# Tuning a helical minibinder against a sulfur carrier protein

The starting design is a 74-residue helical minibinder that finds no dependable resting place on its target in the modelled complex. That target is the molybdopterin synthase sulfur carrier subunit from a Planctomycetaceae bacterium.

Target sequence: MQVTVEYAAQIKSIAGVAREVIELDGPCPVADIARRVASARGEDLAEILLDENDQPRPSILVFRGEDQVRWDDTSTIVSDGDTITLLSPVSGG

Starting binder: SIEEEAANFGIDDDQLPRIIRAIKKLLRQIARRIEEDRGDDELGRRLRRRYRRIAAFLEILLVALEIRRRAAQQ

Here is the predicted structure of the unmutated complex.
Amino acid sequence: MQVTVEYAAQIKSIAGVAREVIELDGPCPVADIARRVASARGEDLAEILLDENDQPRPSILVFRGEDQVRWDDTSTIVSDGDTITLLSPVSGG
Amino acid sequence: SIEEEAANFGIDDDQLPRIIRAIKKLLRQIARRIEEDRGDDELGRRLRRRYRRIAAFLEILLVALEIRRRAAQQ
């Protein structure tokens, strides 16, 4: 299963790429995408995406296609071919 | 700045229409949530302030992305 992750604005600078395709074993909650890319790309990305308990930060805006979704909604499932966009509204705020 | 964030936005130019539509949809949803949340307690006021800050950010970002999209079409 493949999912495209787009890194917008400040998150792109920290991730080092504008987008990537990730391979998953099957559909998963959107929070698992955050943990997957955080573990793969280094501590700076993990710090902006995850809190001290490895939970997705609610300040990060997440889009699945054209729809905003919530990290903390475990009923929001990412499927094959989905595009997930990560956007931090303000680095200082 | 917002203009710098729009210039550094890591979305390919052919994806700009999709993300612009997504941001417009989110702005409509935020406006609806602010209107529907009429609580006068501290929690309600704090939530509406957060929504207004996010909306202000998105409105400025949207303008910058629209300019970038038009430039890419030229």

All structures and effects on binding here are computed rather than measured. Each candidate is made from the running best, initially the starting design, and compared with it.

## Asp12Ala

Binder Asp12 sits in a loop, with no assignable partner while the pose is unsettled. If Asp12Ala is tested, it is expected to come out behind the running best. The pose stays uncertain, so contacts cannot explain the drop, and aspartate remains.

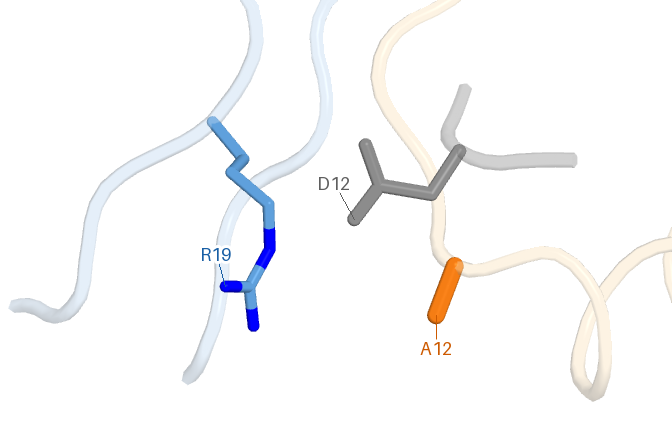
Asp12Ala near target Arg19, with the old side chain in gray, the new one in orange and the target in blue. These views use one predicted model apiece and draw its polar contacts as dashes; the description keeps to bonds found in a majority of the models.

## Phe57Ile

Phe57Ile trades an aromatic ring in the binder's third helix, also without a known partner, for a smaller, branched side chain. Predicted binding is tentatively reduced, and phenylalanine stays. Neither version docks reliably enough to show why.

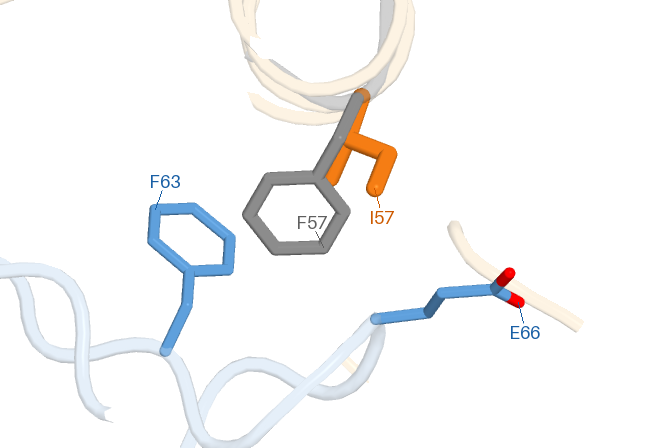
Phe57Ile near target Phe63 and Glu66, with the old binder laid onto the new pose.

## Ile23Met

Binder Ile23 lies in the second helix, its contacts likewise undefined. Placed in the running best, Ile23Met seems favorable to modelled binding. The binder now takes a definite position, with Met23 against target Leu61 and Phe63. The longer, more flexible side chain may reach this hydrophobic strand surface more easily. Met23 is carried forward.

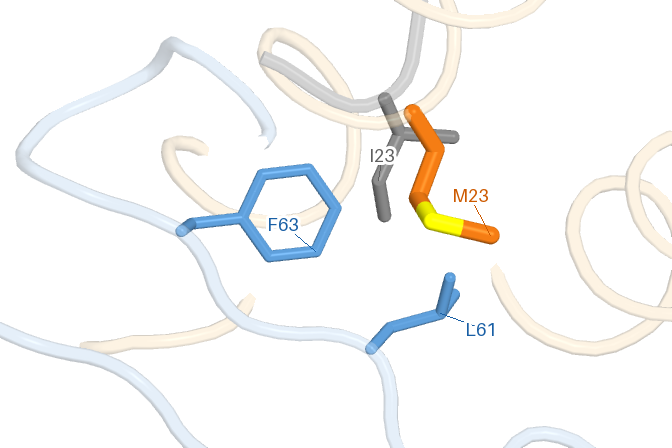
Ile23Met with target Leu61 and Phe63.

## Arg18His

In the binder's second helix, Arg18 forms a salt bridge with target Glu6, leans on Glu66 and hydrogen-bonds to Thr85. Incorporating Arg18His is predicted to reduce affinity sharply. The binder no longer has a reliable pose. A rigid ring may fit poorly here, but the result does not establish that arginine's contacts are essential. Arg18 stays.

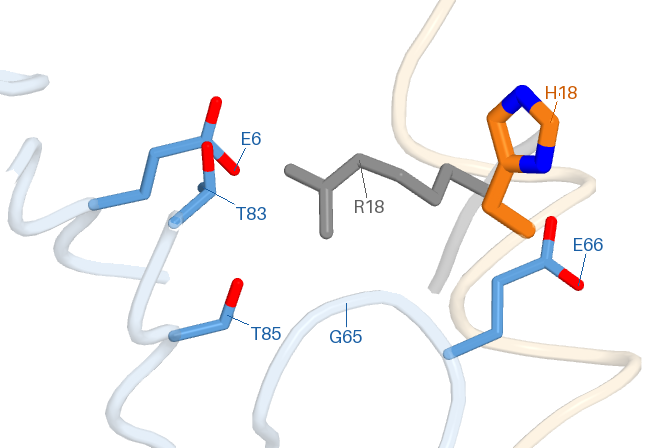
Arg18His among target Glu6, Gly65, Glu66, Thr83 and Thr85.

## Gly10Asp + Ile54Leu

Binder loop residue Gly10 shares a backbone hydrogen bond with target Ala9, while Ile54 in the third helix grazes target Leu61. In the predictions, Gly10Asp + Ile54Leu makes the design bind better, and both mutations are kept.

Asp10 preserves the backbone bond, rests against target Lys12 in a salt bridge, and hydrogen-bonds to Ser13. Leu54 settles against target Pro89. Meanwhile, binder Ile19 loses its contact with target Leu87, and Met23 its contact with Leu61. Charge pairing and a better hydrophobic fit could each help, but their shares cannot be separated.

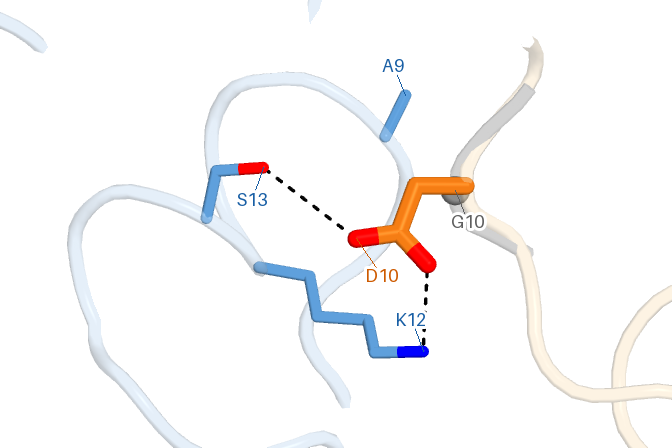
Gly10Asp with target Ala9, Lys12 and Ser13.

## Arg38Pro

Arg38 occupies a binder loop and makes no lasting contact with the target. After Arg38Pro, predicted binding is on par with that of the running best. Proline finds no partner either, though binder Asp10 picks up packing against target Ala9. The loop apparently tolerates a stiffer backbone. The mutation is not kept.

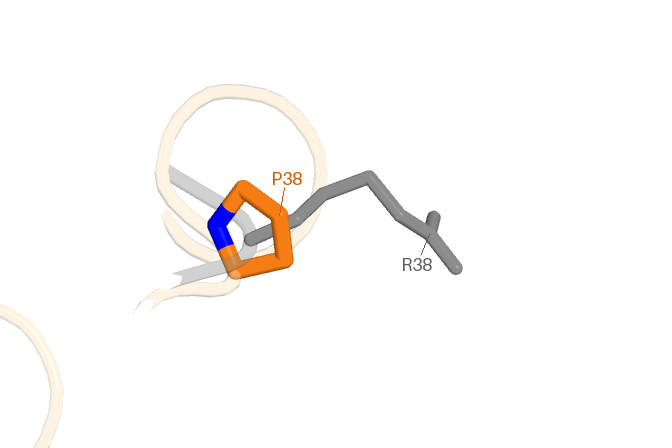
Arg38Pro, with no target residue near enough to draw.

## Asp10Tyr + Asp12Pro

Binder Asp10 engages target Ala9, Lys12 and Ser13, and its loop neighbor Asp12 now forms salt bridges with target Lys12 and Arg19. If tested, Asp10Tyr + Asp12Pro is expected to finish far behind the running best.

The complex loses its defined arrangement. Tyrosine puts bulk where a compact charge was, and proline restricts the backbone, so either or both could be responsible. Neither is kept.

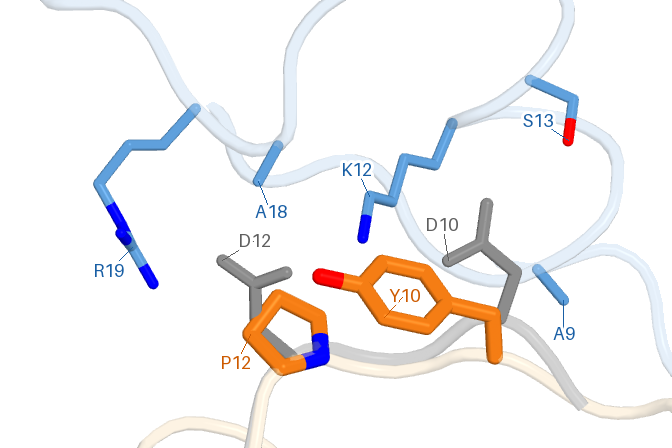
Asp10Tyr + Asp12Pro laid onto the earlier design's pose, with target Ala9, Lys12, Ser13, Ala18 and Arg19.

## Phe9Ile

In the same binder loop, the ring of Phe9 lies against target Ala9. Phe9Ile appears favorable to predicted binding and joins the running best. Ile9 has no persistent target contact itself, but binder Leu26 gains one with target Leu61. Perhaps removing the ring lets the second helix seat more comfortably.

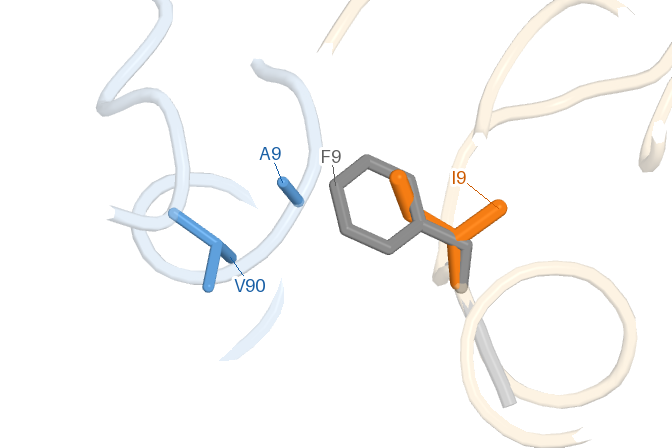
Phe9Ile with target Ala9 and Val90.

## Leu26His

From the binder's second helix, Leu26 touches target Leu61 and Gln68. Incorporating Leu26His is predicted to leave affinity about the same. Histidine keeps only the contact with Gln68, which suggests that the one with Leu61 is dispensable and cannot alone explain the effect of Phe9Ile. Leucine stays.

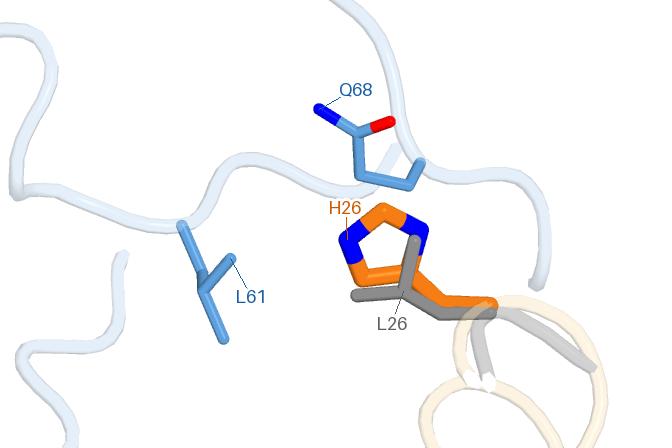
Leu26His with target Leu61 and Gln68.

## Ala22Phe

One helical turn earlier, the binder's small Ala22 sits against target Phe63 and Glu66. As modelled, Ala22Phe makes the design bind much as before.

The ring keeps both partners and adds target Gly65, while binder Met23 regains Leu61. However, binder Gln15, Arg18 and Ile19 lose their packing against target Glu6, Glu66 and Thr85, respectively. The gains and losses plausibly cancel, and alanine remains.

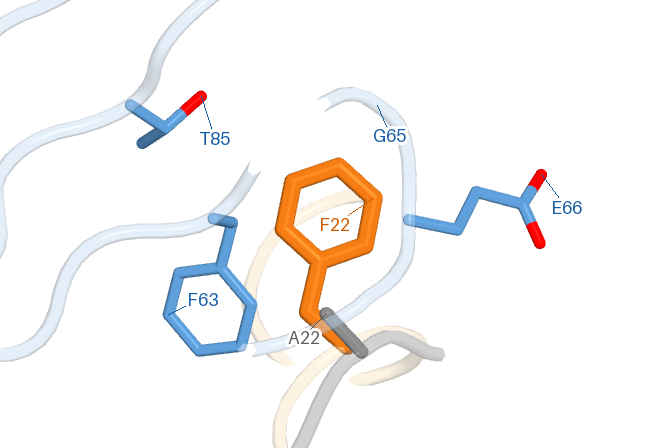
Ala22Phe among target Phe63, Gly65, Glu66 and Thr85.

## Arg50Tyr

Arg50, in the binder's third helix, only brushes target Leu61. Computed binding after Arg50Tyr roughly matches that of the running best. Tyrosine makes the same glancing contact, and binder Met23 again reaches Leu61. This position is probably too peripheral for the swap to matter, and Arg50 stays.

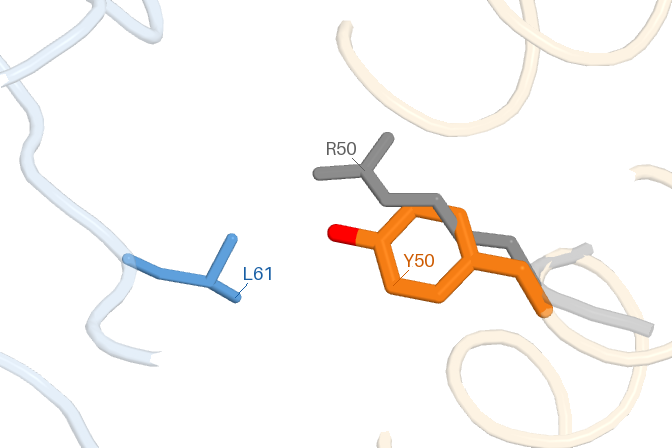
Arg50Tyr beside target Leu61.

## Leu54Asn

Binder Leu54 rests on target Pro89, and Leu54Asn substitutes a polar side chain of similar shape. In a test, this candidate would be expected to fall far behind the running best.

Asn54 holds no stable contact, and binder Phe57 parts from target Leu87, although binder Ile9 now meets target Ala9. An amide is likely a poor partner for proline's nonpolar ring, and the disruption seems to spread along the third helix. Leucine is retained.

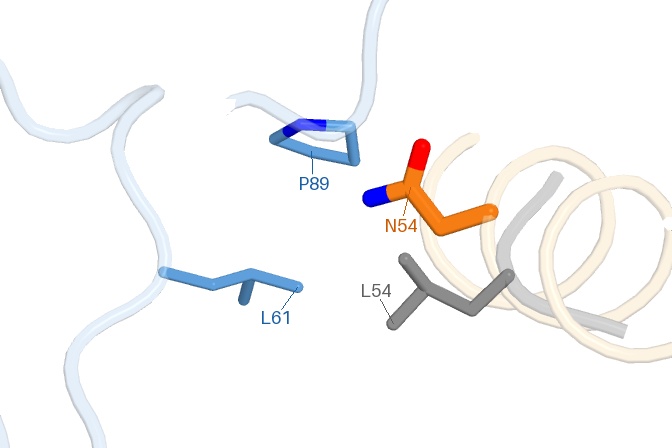
Leu54Asn with target Leu61 and Pro89.

## Arg18Asn

At this stage, binder Arg18 pairs with the charge of target Glu6 and lies against Glu66. Predicted binding after Arg18Asn is tentatively unchanged. Asparagine makes no consistent target contact, so the salt bridge appears optional in this design. The earlier cost of histidine may reflect its ring, or the more fragile complex it was placed in. Arginine remains.

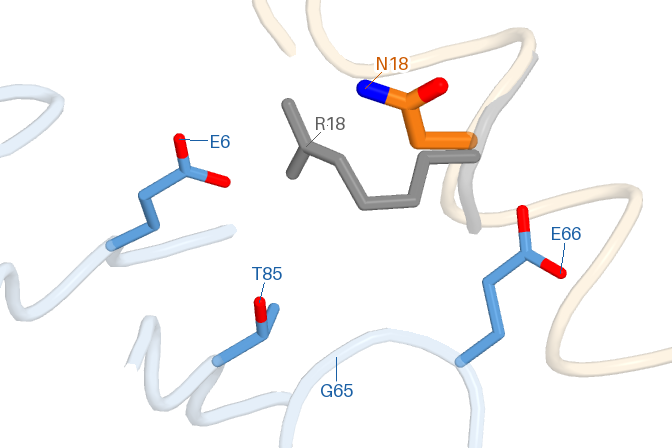
Arg18Asn among target Glu6, Gly65, Glu66 and Thr85.

## Asp12Ala, revisited

Binder Asp12 forms salt bridges with target Lys12 and Arg19, and Asp12Ala removes its charge. In the current running best, the mutation seems favorable to computed binding, and it is kept.

Ala12 just skims target Ala18, so the contacts do not explain the gain. Exposed salt bridges often contribute little, and with Asp10 already serving target Lys12, a nearby acid may be a burden. The same mutation was unfavorable in the starting design, which points to a dependence on context.

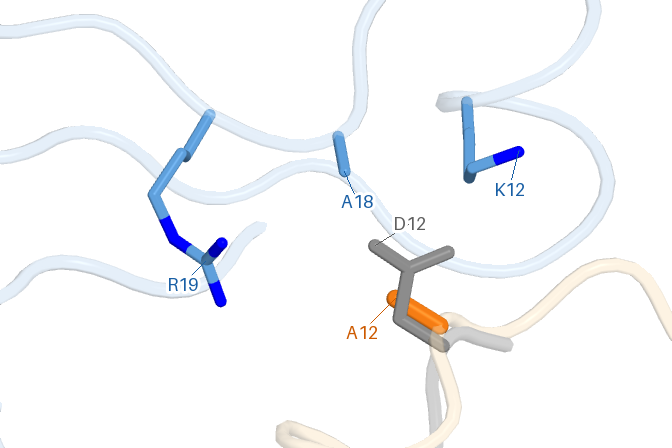
Asp12Ala with target Lys12, Ala18 and Arg19.

## Leu62Glu

Leu62 belongs to the binder's third helix and has no regular target partner. Incorporating Leu62Glu is not expected to alter affinity appreciably. Glutamate also stays out of the interface, presumably the reason its charge is tolerated. The running best keeps leucine.

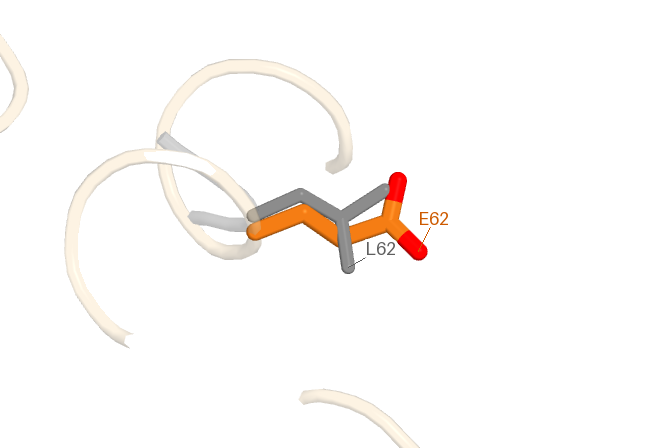
Leu62Glu, with no target residue close enough to show.

## Asp10Lys + Phe57Ser

Binder Asp10 ties its loop to target Ala9, Lys12 and Ser13, while Phe57 in the third helix covers target Leu87 and Pro89. By prediction, Asp10Lys + Phe57Ser makes the design bind far worse.

No trustworthy pose remains. The new lysine may repel target Lys12, and serine is probably too small and polar to replace the ring. Neither effect is isolated here, and both mutations are dropped.

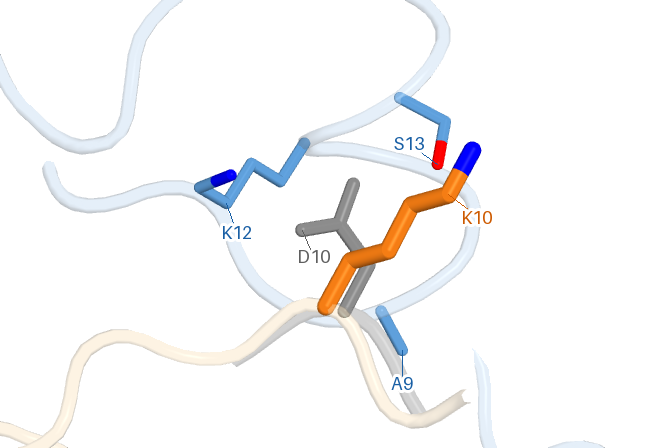
Asp10Lys laid onto the earlier design's pose, with target Ala9, Lys12 and Ser13.

## Phe9Ile + Gly10Asp + Asp12Ala + Ile23Met + Ile54Leu

The overall best design carries these five mutations. It has a well-defined modelled interface and is predicted to bind far better than the start.

Final binder: SIEEEAANIDIADDQLPRIIRAMKKLLRQIARRIEEDRGDDELGRRLRRRYRRLAAFLEILLVALEIRRRAAQQ

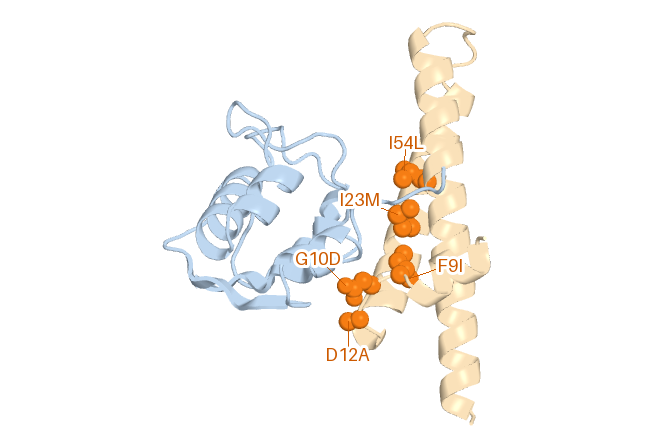
The whole final complex, with the target in pale blue, the binder in pale orange and the side chains that differ from the start as orange spheres.

## What this target wants from a binder

The predictions favor hydrophobic cover for target Leu87 and Pro89, supplied by binder Leu54 and Phe57. The evidence is clearest at position 54, where a polar substitution alone is very costly. At 57, both candidates lacking the ring fare worse, though one has no settled pose to begin with and the other carries a second mutation.

In the binder loop, they favor a compact acid at position 10, facing target Lys12 and Ser13, although that position only ever changes alongside another. With Asp10 present, isoleucine is preferred to phenylalanine at 9, and alanine to aspartate at 12.

The binder's second helix supplies the remaining contacts. Asp14, Arg18, Arg21 and Lys25 meet opposite charges on target Arg19, Glu6, Glu66 and Asp67, respectively, while binder Gln15, Ile19, Ala22 and Leu26 add packing. Of those charges, only Arg18 is varied, and asparagine serves about as well. Methionine is favored at 23, where it first brings a defined pose, though it is not among the final design's steady contacts.

The predictions argue against asparagine at binder position 54, histidine at 18, and combinations that replace Asp10 with a bulky or positive residue. Aromatic rings at 22 or 50 bring no modelled benefit, nor do the swaps outside the interface at 38 and 62.